User: How does this minibinder sit on its target, the hemoglobin protease of Campylobacter jejuni?

Target: MEFISGYVGAMDLKGDIASLKRSSYIPLVAKTAFFIGSQNQNLNFRTGLGLYADLIKTGDQILEDQASQRRYEGKKDQRMFINLGSDYKLNDKTRFSFEFEKTFFGDLNVDWSVNANLRYSF

Starting design: GLIIQIFRDDDGNLSPVPARVKNLKPEDIMFIVDRHIVEAVSRAQLRSPRIATLVIDDDGNVWEGETNQ

Predicted structure:
């Protein structure tokens, strides 16, 4: 089991006719997961299944337009996830990494999320 | 809706983290953005703060944001 915390800075999102703001806050999320994988000289592959549980609610929000504003309280949510990850050594100096995640059974779920990185060492 | 978070990694490179979220309403936008940040950082090798956010909701509205670093 691991705990995820940090500092989430303030954010201002602007749409065509409205804006949404959230002050900074400090999250606390519990994560537990089981992973399996394989590795050879050039390729690392892993897949896992787990749970995220929010222990502290997210930051409160203010939605504003020209005439009014609304305030929304932050939320906690528990959800399951599946994760697929891969790291590939293209050559002695170049590595590629890939991460995919999907969540389900939460109040709000990510249908898919992708992270891909290319690293070059001199 | 579609969420794209852009992070700067340890080497200064930009690393976009796109995610698809269904049934995204305006009142849920920041809730999902915040969750996506925390979960992306947790499962990915990202260590730098987010520098940009783009949200396209289920109605097709574009929300563009900046965060302090």
């Amino acid at each position: 089991m691991e705990f995820i915390s940090g500092y989430v800075g303030a954010m201002d999102l602007k749409g065509d006719i409205a804006s949404l703001k959230r002050s900074s806050y400090i999250p606390l999320v519990a994560k537990t997961a089981f992973f399996i994988g394989s590795q050879n000289q050039n390729l690392n592959f892993r897949t896992g299944l787990g749970l995220y549980a929010d222990l502290i609610k997210t930051g409160d929000q203010i939605l504003e337009d020209q005439a009014s504003q609304r305030r929304y309280e932050g939320k906690k949510d528990q959800r399951m996830f599946i994760n697929l990850g891969s790291d590939y050594k293209l050559n002695d100096k170049t590595r590629f990494s890939f991460e995919f995640e999907k969540t389900f059974f939460g109040d709000l779920n990510v249908d898919w999320s992708v992270n891909a990185n290319l690293r070059y060492s001199f | 809706g579609l969420i794209i978070q852009i992070f700067r990694d340890d080497d200064g490179n930009l690393s976009p983290v796109p995610a698809r979220v269904k049934n995204l309403k305006p009142e849920d936008i920041m809730f999902i953005v915040d969750r996506h940040i925390v979960e992306a950082v947790s499962r990915a090798q990202l260590r730098s703060p987010r520098i940009a956010t783009l949200v396209i909701d289920d109605d097709g509205n574009v929300w563009e944001g900046e965060t302090n670093q």

Reply: Its second and fourth strands make backbone hydrogen bonds with target strands, around the target's Trp112 and Lys14 respectively. Its helix lies across a hydrophobic patch including the target's Met11, Leu13 and Leu20, and forms salt bridges nearby. All structures and outcomes here are computed, not measured. Each mutant is compared with the template, the best design so far.

User: What happens with glutamate in place of Asp28 and glutamine in place of Arg35?

Reply: The modelled interface deteriorates sharply, leaving no reliable pose. In the template, these helix residues form salt bridges: Asp28 with the target's Lys75, Arg35 with its Asp54 and Asp77. Losing the positive charge may matter, but neither change is isolated.

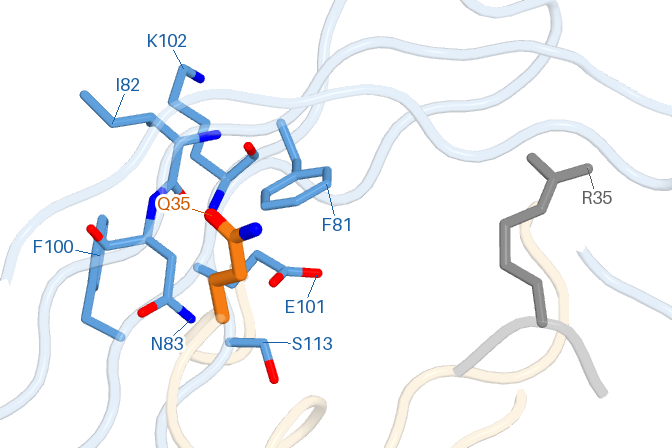
Glutamine in place of Arg35, overlaid on the template's pose near target Asn83 and Glu101, with the old side chain gray, the new orange and target residues blue. These views use one predicted model apiece and draw its polar contacts as dashes; the description keeps to bonds found in a majority of the models.

User: And glutamate in place of Ser42?

Reply: It is predicted to be strongly deleterious, and the placement becomes uncertain. This small helix residue rests against the target's Ile4, which may tolerate a larger, charged neighbor poorly.

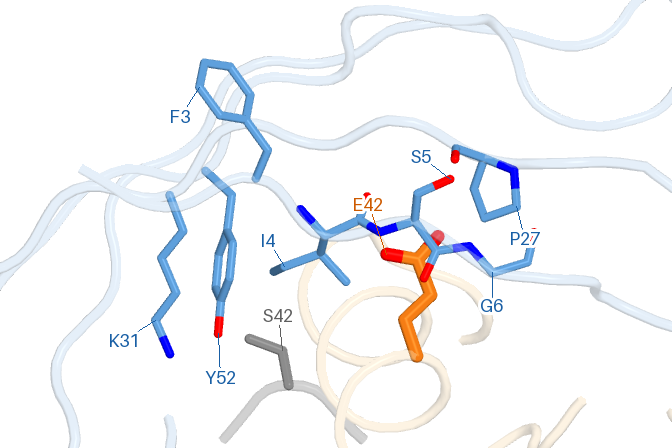
Glutamate in place of Ser42, overlaid on the template's pose near target Ile4 and Lys31.

User: What about aspartate in place of Glu64?

Reply: The mutant is far less likely to bind, by the model, and has no dependable pose. Glu64 bonds to the target's Lys14 through the backbone, so contacts don't explain this. Aspartate's weaker preference for strands might contribute.

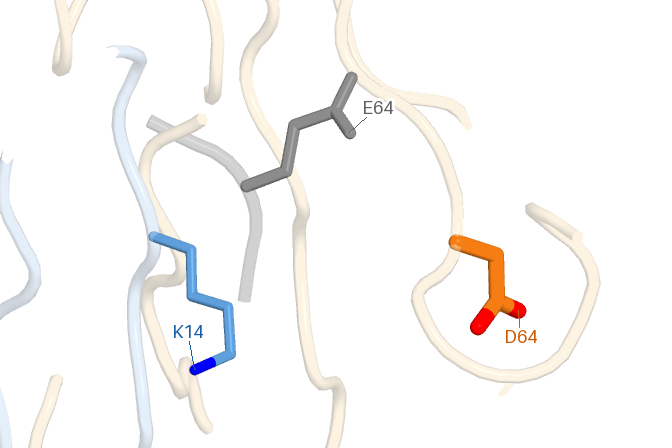
Aspartate in place of Glu64, overlaid on the template's pose beside target Lys14.

User: Lysine in place of Arg43?

Reply: This is expected to reduce affinity greatly, with no settled pose. From the helix, Arg43 forms a salt bridge with the target's Glu101 and a hydrogen bond with its Ser113. Lysine keeps the charge, so arginine's reach and forked tip probably matter too.

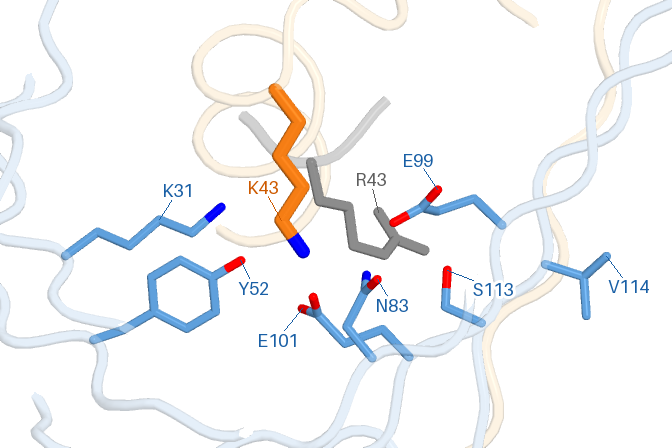
Lysine in place of Arg43, overlaid on the template's pose near target Glu99, Glu101 and Ser113.

User: Glycine in place of Glu27?

Reply: The change is predicted to be very harmful, leaving the binder's position unresolved. Glu27 lies against the target's Tyr72; glycine removes that side chain and may loosen the helix.

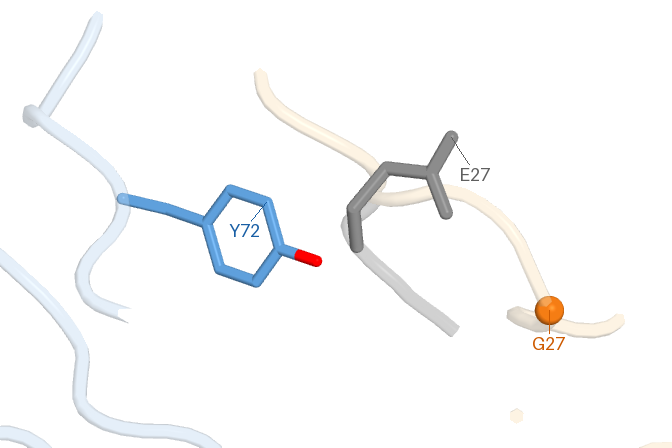
Glycine in place of Glu27, overlaid on the template's pose beside target Tyr72.

User: How about valine in place of Ser15 with aspartate in place of Pro26?

Reply: Together they make the modelled interface deteriorate badly, with no trustworthy placement. Valine cannot reproduce the side-chain hydrogen bonding available to Ser15, the second-strand partner of the target's Asn117. Pro26, in the helix, only grazes the target's Leu20. Either change could be responsible.

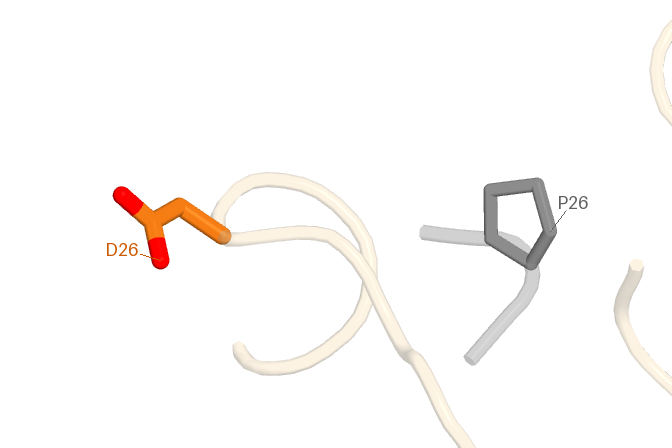
Aspartate in place of Pro26, overlaid on the template's pose, with no target residue close enough to draw.

User: Leucine in place of Met30?

Reply: Binding becomes much less likely, by the model, and no clear pose emerges. Met30 nestles among the target's Met11, Leu13, Leu20, Arg22 and Gln61. Branched leucine may fit there less well than flexible methionine.

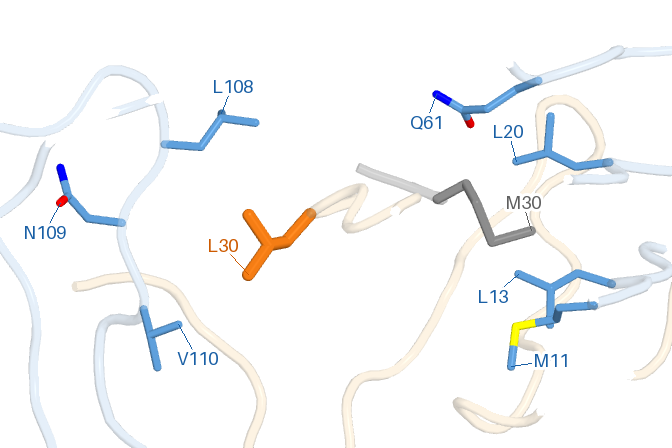
Leucine in place of Met30, overlaid on the template's pose near target Met11, Leu13 and Leu20.

User: Glutamate in place of Leu2, plus valine in place of Thr67?

Reply: The pair is predicted to be highly deleterious, without a credible pose. First-strand Leu2 leans on the target's Trp112, and fourth-strand Thr67 hydrogen-bonds to the backbone of its Ala10. Both residues change polarity, but their effects cannot be separated.

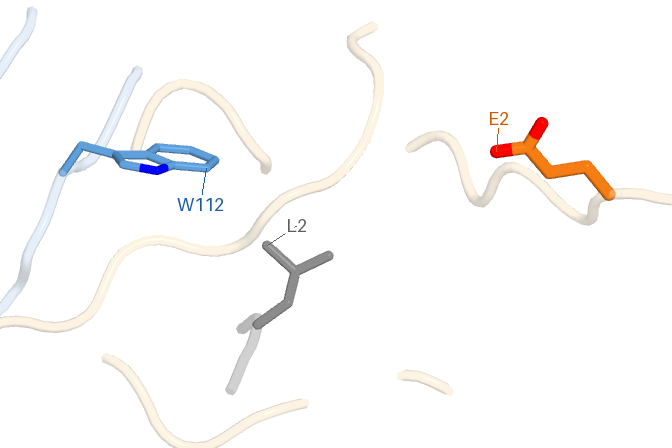
Glutamate in place of Leu2, overlaid on the template's pose beside target Trp112.

User: What does glutamate in place of Arg20 do?

Reply: A large reduction in affinity is expected, and the pose is undetermined. Arg20 lies along the target's Asp111 and Trp112, pairing with their backbone. Glutamate might be repelled by that aspartate.

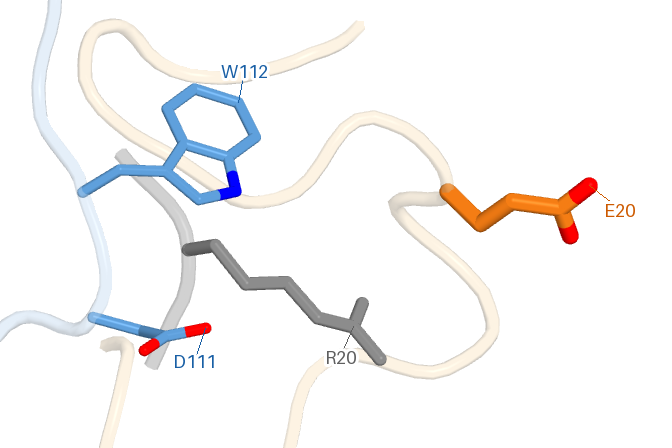
Glutamate in place of Arg20, overlaid on the template's pose near target Asp111 and Trp112.

User: And glutamate in place of Arg43?

Reply: The modelled interface deteriorates severely, with no firm placement. An acid cannot replace arginine's salt bridge and would probably repel the target's Glu99 and Glu101.

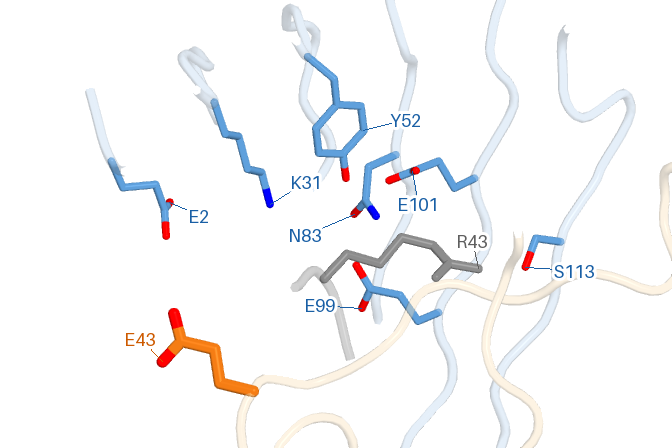
Glutamate in place of Arg43, overlaid on the template's pose near target Glu99 and Glu101.

User: Isoleucine in place of Thr67?

Reply: This is predicted to be beneficial, and the mutant becomes the template. The hydrogen bond to the target's Ala10 gives way to packing against its Gly9 and Met11. Nonpolar contact seems to suit this spot, although valine here, accompanied by the Leu2 change, fares poorly.

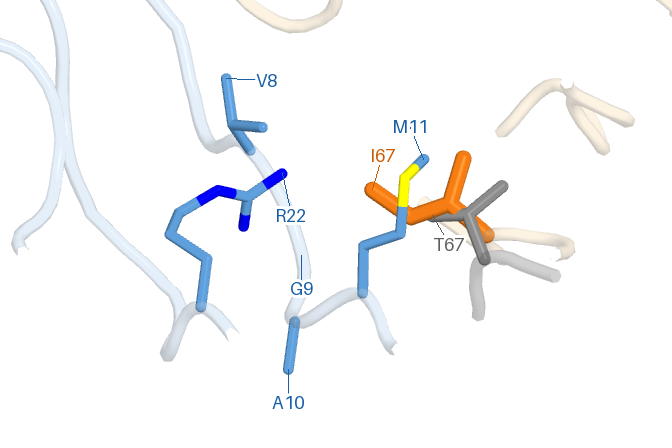
Isoleucine in place of Thr67, near target Gly9, Ala10 and Met11.

User: Phenylalanine in place of Pro18, together with valine in place of Thr53?

Reply: The modelled interface improves, and both changes join isoleucine in the template. Phe18 keeps the backbone bond to the target's Val114 but loses proline's contact with its Trp112. Third-strand Val53 touches the target's Met11 as well as Leu13. The binder's Gly12 and Leu14 gain backbone bonds to the target's Tyr120 and Leu118, while its Leu2, Glu39 and Ser42 lose packing contacts. Removing proline may favor longer strand pairing, but neither change can be credited alone.

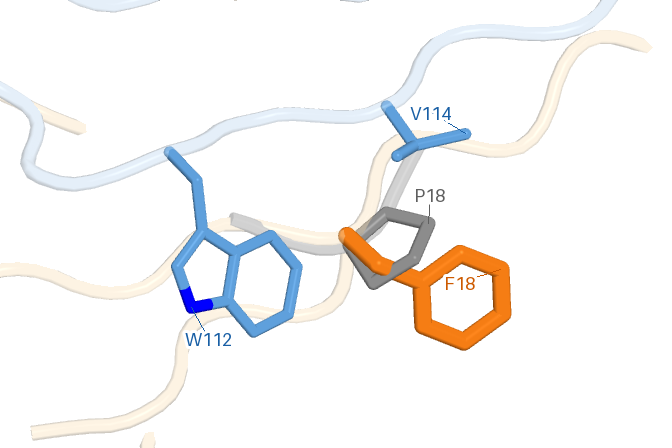
Phenylalanine in place of Pro18, near target Trp112 and Val114.

User: Arginine in place of Glu39?

Reply: It is predicted to be roughly neutral, so the template stays. The helix no longer places this acid near the target's Glu101, but arginine only brushes that residue and its neighbors. Gains elsewhere, including a hydrogen bond from the binder's His36 to the target's Ser113, may be offset by lost bonds from the binder's Gly12 and Arg43.

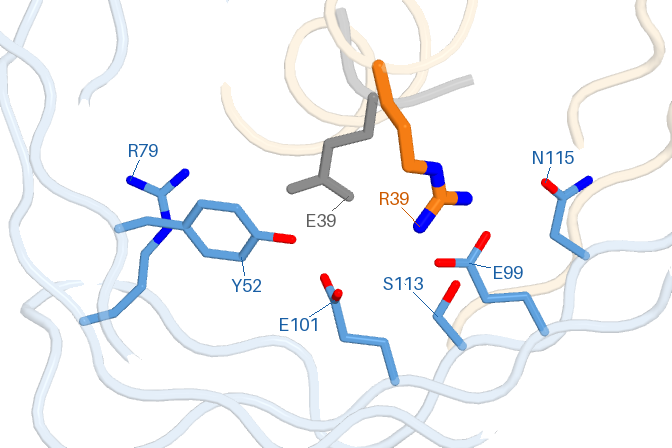
Arginine in place of Glu39, near target Glu99, Glu101 and Ser113.

User: Tyrosine in place of Phe31?

Reply: The model rates this mutant far less likely to bind. The helix's ring still meets the target's Thr58, Lys75 and Leu108, and gains a hydrogen bond to the backbone of its Glu73. It loses the target's Asp77, and the binder's Asp34 leaves the target's Tyr25. These modest shifts don't explain so large a drop.

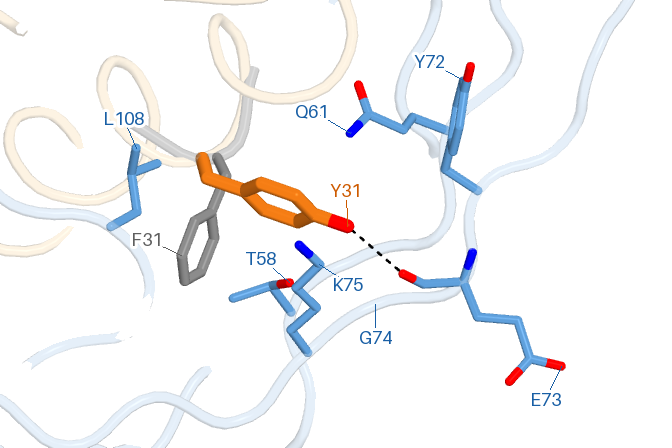
Tyrosine in place of Phe31, near target Thr58, Glu73, Lys75 and Leu108.

User: Histidine in place of Arg43?

Reply: That is expected to reduce affinity. In this template, arginine forms salt bridges with the target's Glu99 and Glu101 and hydrogen-bonds to its Asn115. Histidine, shorter and mostly uncharged, holds no steady contact, and the binder's Gly12 loses its backbone bond.

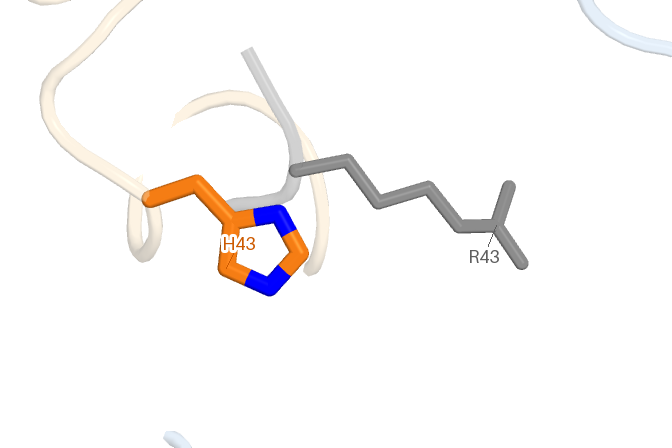
Histidine in place of Arg43, with the old binder overlaid on the new pose and no target residue close enough to draw.

User: Tyrosine in place of Arg43?

Reply: The change is predicted to be harmful. Tyrosine hydrogen-bonds to the target's Glu2 and Lys31 and touches its Ile4, but these contacts apparently cannot replace arginine's salt bridges. The binder's Gly12 again loses its bond.

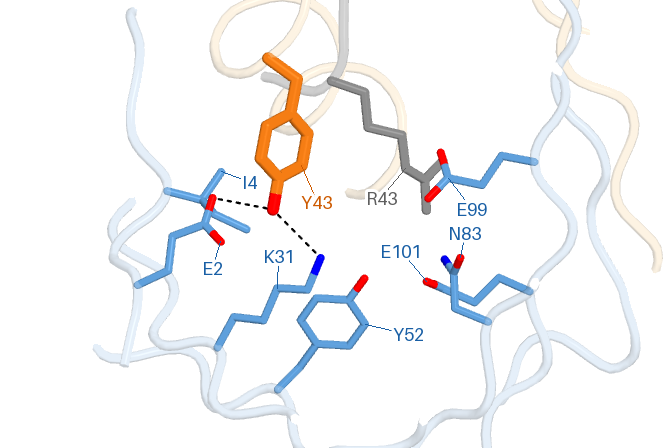
Tyrosine in place of Arg43, near target Glu2, Ile4 and Lys31.

User: Which design is best overall?

Reply: The template carrying Phe18, Val53 and Ile67. Its modelled interface is confident and greatly improved over the start.

Final design: GLIIQIFRDDDGNLSPVFARVKNLKPEDIMFIVDRHIVEAVSRAQLRSPRIAVLVIDDDGNVWEGEINQ

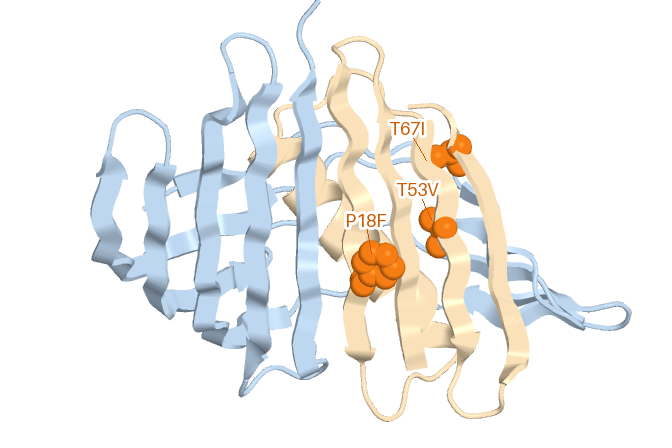
The whole final complex, with the target pale blue, the binder pale orange and side chains differing from the start as orange spheres.

User: What does this target want from a binder?

Reply: The predictions favor extended backbone pairing along the target's strand from Asp111 to Tyr120, and nonpolar side chains around its Met11 and Leu13: the binder's Met30, Ile67 and possibly Val53. They favor arginine at binder position 43, facing the target's acids, over lysine, glutamate, histidine or tyrosine. They also favor keeping the binder's Arg20, Glu27, Phe31, Ser42 and Glu64 and, less certainly, the salt bridges from its Asp28 and Arg35.

They disfavor acids at binder positions 20, 42 and 43, and even conservative swaps such as leucine at 30, tyrosine at 31 or aspartate at 64. Most of those changes are modelled only in the starting design, where the pose is easily lost, so the reasons remain tentative.